# Substitutions in a nanobody against a DUF7832 protein

The starting design is a 112-residue nanobody (VHH) modelled against a DUF7832 domain-containing protein from Methylococcaceae, whose sequence here may be just one domain. All structures and outcomes below are computed, and none has been measured. Numbering runs sequentially along each chain rather than following an antibody scheme.

Target: MSYDQGYWHTDECSKQGLPEENAATHIAVYVLWCIKRNFLSDEMEQLDPEALRQVRGGQLSAAQYFENSMDWKFGEWCLNDAGNQFTLAYYDNYLADIYQYFPSIVYGKWSELDANSVTEFLDSKYLDFTQGKFRKKKPWWRFW

Starting design: EVQLVESGGGLVQAGGSLRLSCVASGIILNLKTMAWYRQPPGNERDWVATITKVRTNSADSVKGRFTVSRDNAKNTLYLQMNSLEPEDTATYYCWDFHYAIWGQGTLVTVSS

Modelled complex:
Amino acid sequence: MSYDQGYWHTDECSKQGLPEENAATHIAVYVLWCIKRNFLSDEMEQLDPEALRQVRGGQLSAAQYFENSMDWKFGEWCLNDAGNQFTLAYYDNYLADIYQYFPSIVYGKWSELDANSVTEFLDSKYLDFTQGKFRKKKPWWRFW
Amino acid sequence: EVQLVESGGGLVQAGGSLRLSCVASGIILNLKTMAWYRQPPGNERDWVATITKVRTNSADSVKGRFTVSRDNAKNTLYLQMNSLEPEDTATYYCWDFHYAIWGQGTLVTVSS
Repeated sequence: MSYDQGYWHTDECSKQGLPEENAATHIAVYVLWCIKRNFLSDEMEQLDPEALRQVRGGQLSAAQYFENSMDWKFGEWCLNDAGNQFTLAYYDNYLADIYQYFPSIVYGKWSELDANSVTEFLDSKYLDFTQGKFRKKKPWWRFW
Repeated sequence: EVQLVESGGGLVQAGGSLRLSCVASGIILNLKTMAWYRQPPGNERDWVATITKVRTNSADSVKGRFTVSRDNAKNTLYLQMNSLEPEDTATYYCWDFHYAIWGQGTLVTVSS
């Protein structure tokens, strides 16, 4: 099951007059965070290890990695159990949170964004999750 | 329905060569990121090789001997296996990143 795809955002990105490649920026930042947290699955770690080494070393942008190695698709198969437990609980709210706190990242140009501020924000959200303090917005069906 | 069907497995003597095929069926028009895995008898599934939009990569244990390639017109992923060793004996699986699906596998047995 996919959490997100860059292809799902190209229409809205184009309606805002922005370059199509910016449609995936928020996903690439989340993927970068998953890489930093060691949340990738074993399959994902093996998929393109040279590209991952370059992302971790700062030589390759997570935007290029997400496009070239992940085909702009982010799903459950990309993450290990810890990564999926958090992402299943949080990702529905992620776009709203970055829109509220980091609007320049929503359809932003990768070269112009401050990815570290977002990854620090995600660290804070993850800490809350592990401590049982996390408040996820509940879809209406979850009260049933 | 999207399916992956591996073929080309069989019995081969050490030092020999074998070419595996993985044919995608259903609505797969452009295969981008795909991989080969193998599961030796009684062991965990191991990564073998990957092809992405821009490159290929292989596990160190098969580097120089195994080559992954594809033919997008045929919706087919290939694994060329040369200089086979008994340790290469396994069921070989292809995996498609786009649909997150596995094939059913093809058995390769390398005799000494």

The nanobody sits on a mostly helical site where nonpolar and acidic side chains lie together. Its CDR3 covers target M44, L47, M70, W77 and C78 and reaches K73. CDR2 meets target L47 to P49 and E67 to S69, while CDR1 contacts target Y7, L47, S69 and D71. Framework residues Y37 and W47 lie against target E43, Q46 and P49. Each trial modifies the baseline, the best design up to that point.

## T50L

Binder T50, in CDR2, packs against target L47 and hydrogen-bonds to its backbone. The predicted effect of leucine here is strongly negative. The variant has no reliable pose, so its contacts cannot be read. Leucine lacks the hydroxyl and needs more room, and either could disrupt a close approach to the target backbone.

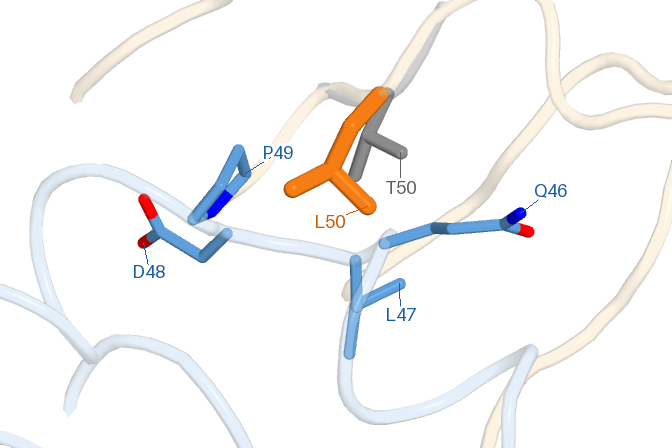
T50L near target Q46, L47, D48 and P49, with the old side chain gray, the new one orange and target residues blue. Each close-up shows one of several predicted models, with close polar atoms joined by dashes; only those that persist from model to model count as bonds in the text.

## T50V

Valine replaces the same threonine, with its packing and hydrogen bond at target L47. The variant is inferior by the score, and its placement is again uncertain. Valine closely matches threonine in shape, so the missing hydroxyl is a likely cost in both substitutions, with leucine's bulk perhaps adding to it.

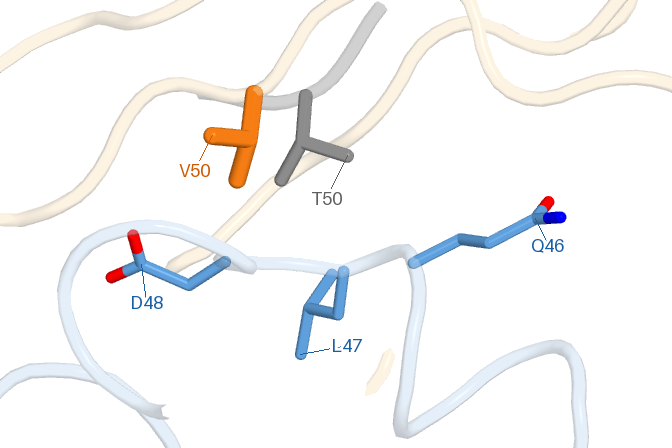
T50V with target Q46, L47 and D48.

## K53R/W95Y

In CDR2, binder K53 forms a salt bridge with target E67 and rests on N68. In CDR3, W95 packs against target L47 and W77. Together, the substitutions have a negative predicted effect and yield no dependable pose. Tyrosine offers less nonpolar surface than tryptophan, and arginine presents its charge in a different geometry, but their effects cannot be separated.

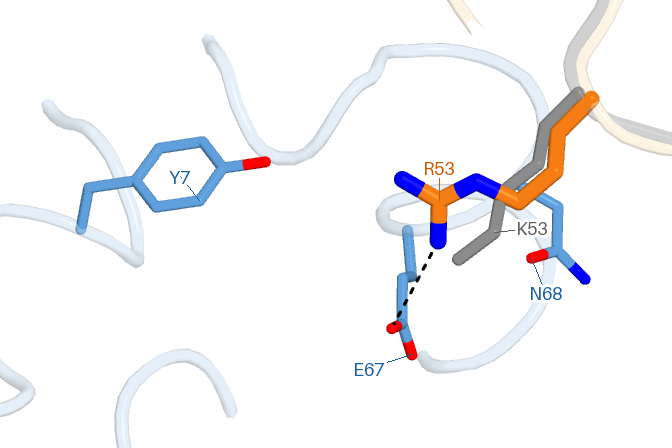
K53R with target Y7, E67 and N68.

## N57D

Binder N57, in CDR2, hydrogen-bonds to target D48 and lies against P49. With aspartate, the design is far inferior by the score. No trustworthy complex emerges. The substitution removes the amide donor and puts a negative charge near target D48 and E50, making repulsion a likely cause.

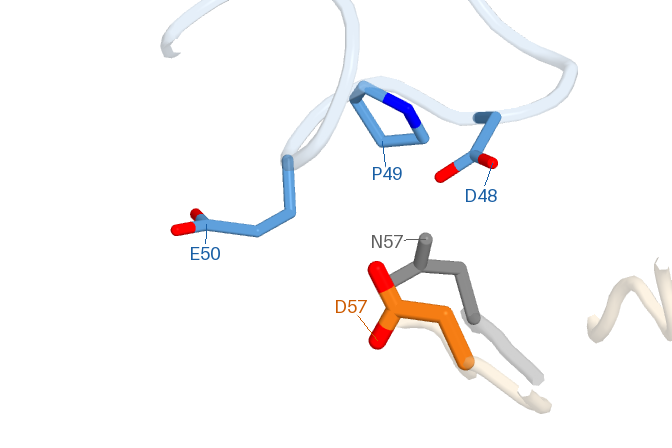
N57D with target D48, P49 and E50.

## T33R

Binder T33, in CDR1, packs on target L47, hydrogen-bonds to the S69 backbone, and bonds to D71 through both side chain and backbone. Arginine has a large negative predicted effect, and the model cannot place the variant with confidence. Although its charge could complement target D71, the long side chain probably does not fit this position.

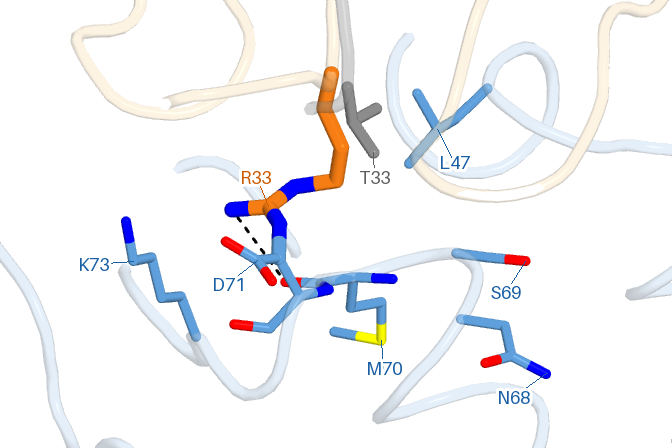
T33R with target L47, N68, S69, M70, D71 and K73.

## L31G

Binder L31, in CDR1, has no consistent contact with the target. The predicted effect of glycine is positive, and L31G enters the baseline. G31 only grazes target D71, while the backbone of binder F97 gains a hydrogen bond to target W77. The benefit appears indirect, perhaps because glycine lets the loop settle differently.

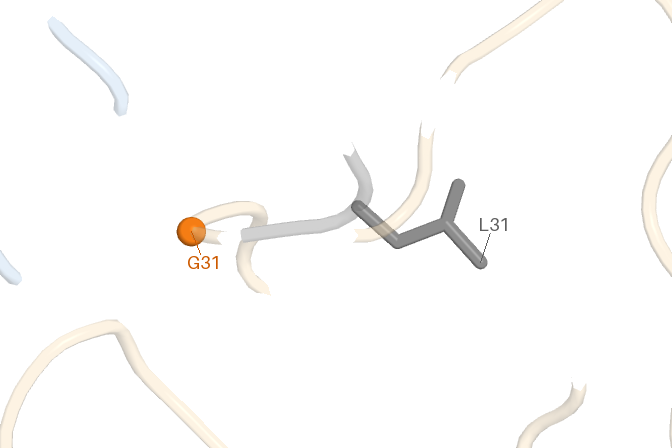
L31G, with no target residue near enough to be drawn.

## T50L/H98F

Leucine replaces binder T50 at target L47, and phenylalanine replaces H98, a CDR3 residue that packs on target K73 and bonds to it through its own backbone. This pair is far inferior by the score and has no reliable pose. T50L alone was similarly costly on the starting design, so the trial says little about H98F.

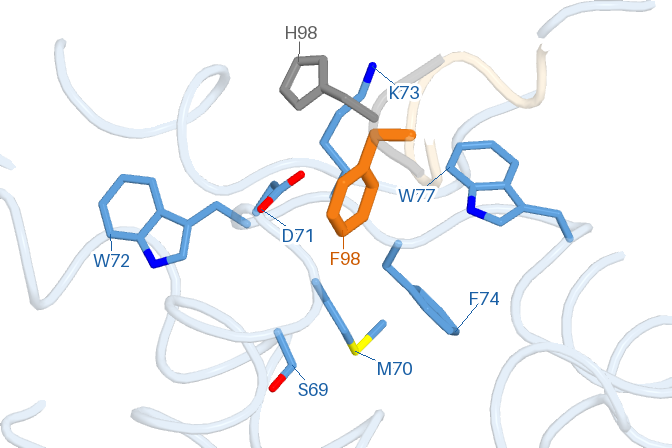
H98F with target S69, M70, D71, W72, K73, F74 and W77.

## F97L/H98K

Binder F97, in CDR3, packs against target M44, L47, M70, W77 and C78, with a backbone hydrogen bond to W77. Its neighbor H98 lies on target K73. The predicted effect of replacing both is strongly negative, and the binder's position becomes uncertain. Leucine may underfill the nonpolar patch and lysine may repel target K73, though neither explanation is tested alone.

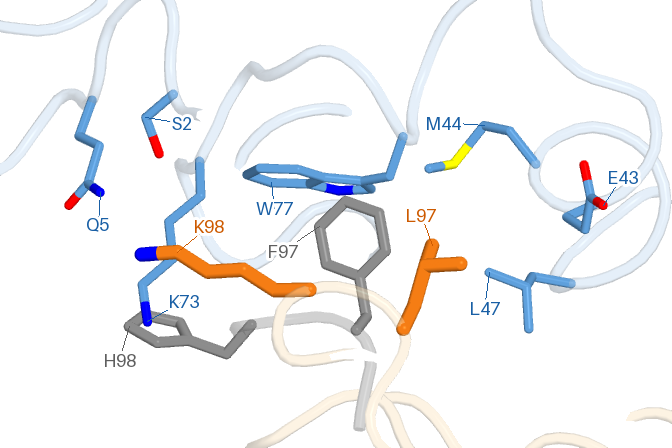
F97L/H98K with target S2, Q5, E43, M44, L47, K73 and W77.

## A100N

Binder A100, in CDR3, rests against target W77. Asparagine makes the design far superior by the score, and A100N joins L31G in the baseline. N100 still packs on target W77. Elsewhere, binder Y37 gains a hydrogen bond to target Q46, and binder W95 gains packing on target E43. The local contact does not explain so large a change, but a shift in how CDR3 and the framework sit may contribute.

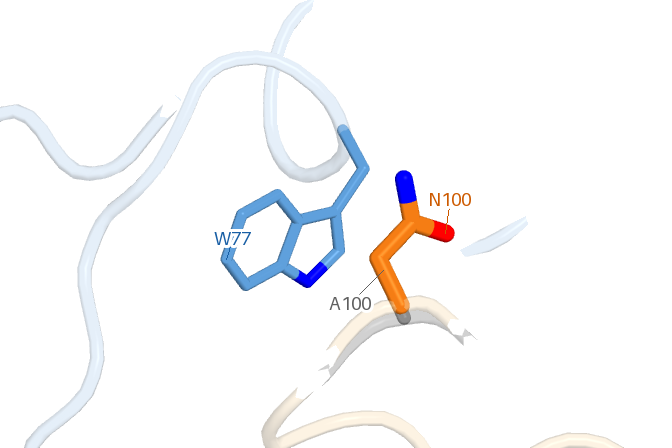
A100N with target W77.

## K32R

In the current baseline, binder K32 in CDR1 makes only marginal contact with target D71. The predicted effect of arginine is neutral, so lysine stays. R32 is just as loosely engaged, which suggests that the type of positive side chain matters little here.

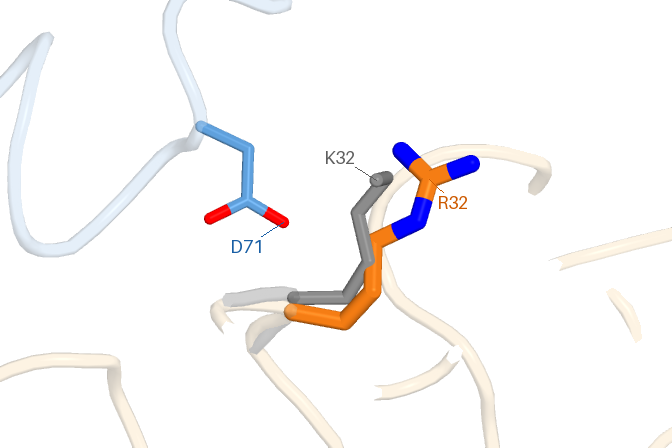
K32R with target D71.

## T33S/N57Q

Binder T33 contacts target L47, S69 and D71, while binder N57 bonds to target D48 and packs on P49. The combined predicted effect is positive, and both substitutions are carried forward.

S33 keeps the packing on target L47 and the bond to the S69 backbone but lacks the bonds to D71. Q57 retains the asparagine's contacts, adds packing on target E50 and bonds to that residue's backbone. Binder T50 moves its hydrogen bond from the backbone of target L47 to that of Q46. Binder R55 gains packing on target E50, and binder K53 packs on target N68 while losing its salt bridge to E67. Glutamine's longer reach is a plausible source of the gain, but neither substitution is isolated.

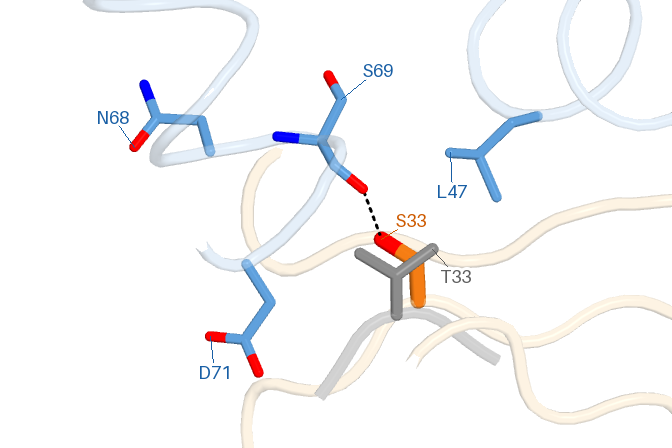
T33S with target L47, N68, S69 and D71.

## K32P/S33T

Proline replaces binder K32, which grazes target D71, and threonine returns in place of S33, which contacts target L47 and S69. The result is inferior by the score.

Both positions keep their contacts, and T33 does not recover the bonds to target D71. Binder Y37 trades its bond to target Q46 for one to the E43 backbone, while binder D46 bonds to target Q46. Binder T50 switches back to the target L47 backbone, and binder T52 loses its packing on target D48. Proline may constrain CDR1 and shift the interface, although the threonine could share responsibility.

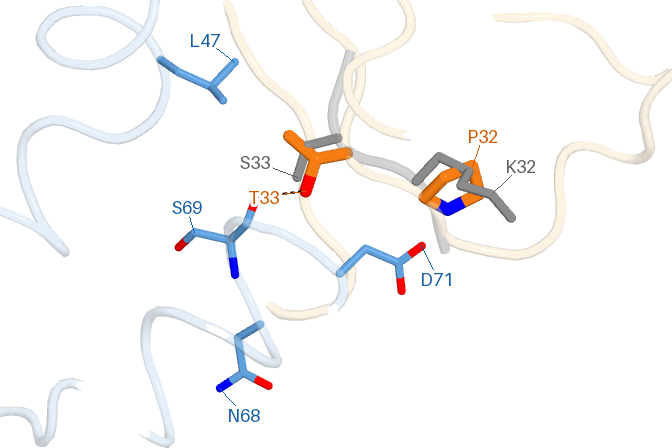
K32P/S33T with target L47, N68, S69 and D71.

## F97Y

Tyrosine adds a hydroxyl to binder F97, the ring against target M44, L47, M70, W77 and C78. The variant is about level by the score and is not adopted. Y97 preserves every contact and adds a hydrogen bond to the target K73 backbone, while binder K32 forms a salt bridge with target D71. The cost of taking these polar groups out of water may offset the new bonds.

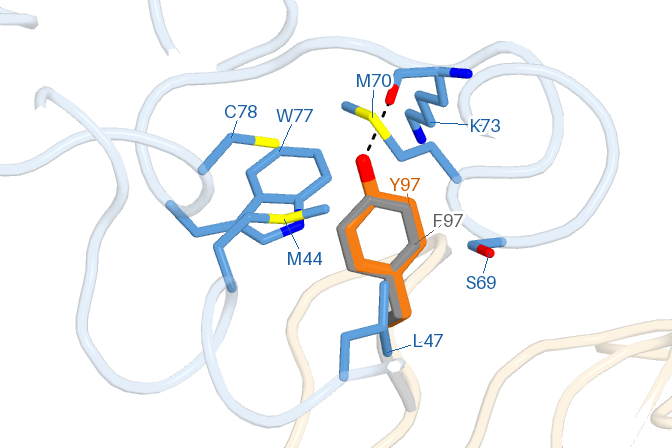
F97Y with target M44, L47, S69, M70, K73, W77 and C78.

## K32R/F97Y

This trial combines arginine at binder K32, at the edge of target D71, with tyrosine at F97, on the nonpolar patch. The predicted effect is again neutral, leaving the baseline unchanged. R32 forms a salt bridge with target D71, and Y97 keeps the ring's packing and bonds to the target K73 backbone. As with F97Y alone, extra polar contacts bring no net advantage.

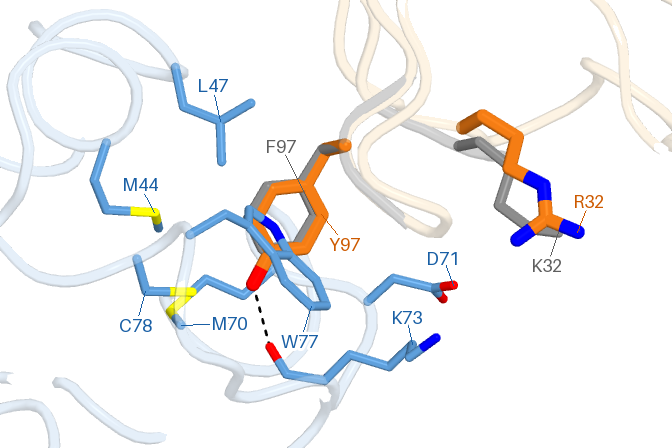
K32R/F97Y with target M44, L47, M70, D71, K73, W77 and C78.

## S33I

Binder S33 packs on target L47 and hydrogen-bonds to the S69 backbone. Isoleucine leaves the design far inferior by the score, with no well-defined pose. Like arginine, it is larger than serine or threonine and has no hydroxyl, so this position probably needs a small side chain able to bond to the target backbone.

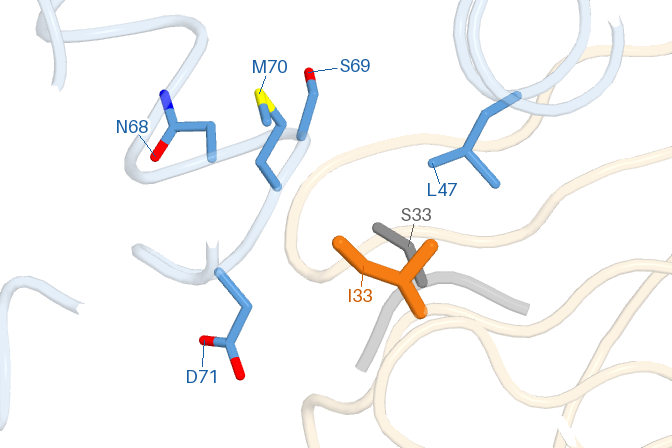
S33I with target L47, N68, S69, M70 and D71.

## F97S

Serine replaces the ring of binder F97, which spans target M44, L47, M70, W77 and C78. The predicted effect is large and negative. S97 retains only the packing on target L47 and its backbone bond to W77, while binder H98 gains contact with target D71. Since tyrosine is tolerated and serine is not, the ring's coverage of the nonpolar patch is probably what matters.

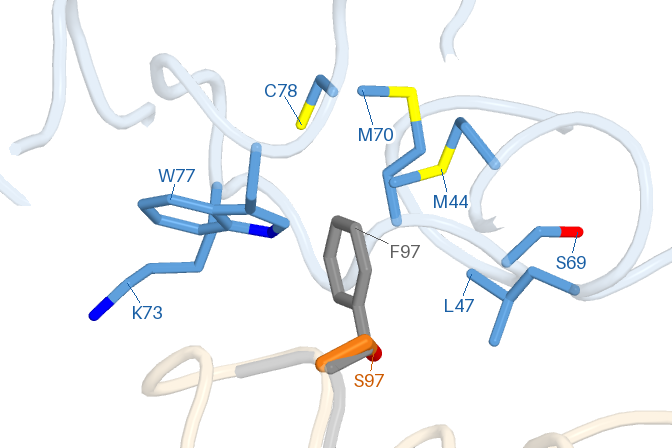
F97S with target M44, L47, S69, M70, K73, W77 and C78.

## The L31G/T33S/N57Q/A100N design

The best design overall carries these four substitutions. It is far superior to the starting design by the score, and its interface is predicted with confidence.

Final design: EVQLVESGGGLVQAGGSLRLSCVASGIILNGKSMAWYRQPPGNERDWVATITKVRTQSADSVKGRFTVSRDNAKNTLYLQMNSLEPEDTATYYCWDFHYNIWGQGTLVTVSS

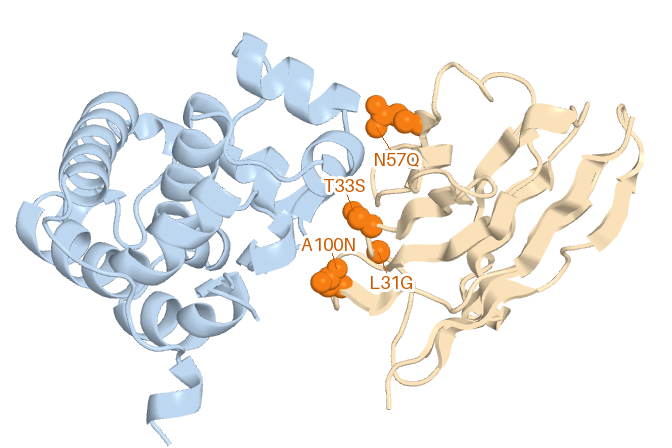
The whole final complex, with the target pale blue, the binder pale orange and the side chains that differ from the start as orange spheres.

The predictions favor an aromatic ring at binder position 97, either phenylalanine or tyrosine, over target M44, L47, M70, W77 and C78. Binder W95, H98 and N100 flank it, and framework Y37 and W47 meet target Q46. Asparagine is strongly preferred to alanine at binder position 100, and glycine is preferred to leucine at 31, both apparently for indirect reasons.

Near target L47, the predictions favor small hydroxyl side chains that bond to the target backbone: serine or threonine at binder position 33 and threonine at 50. Facing acidic target D48 and E50, they favor a neutral amide at binder position 57, beside the salt bridge from binder R55 to target D48. The best design uses glutamine there, tested only together with S33.

The changes to avoid, by these predictions, are bulky side chains at binder position 33, nonpolar ones at 50, a negative charge at 57 and loss of the ring at 97. Added bonds to target D71 and the K73 backbone offer no evident gain.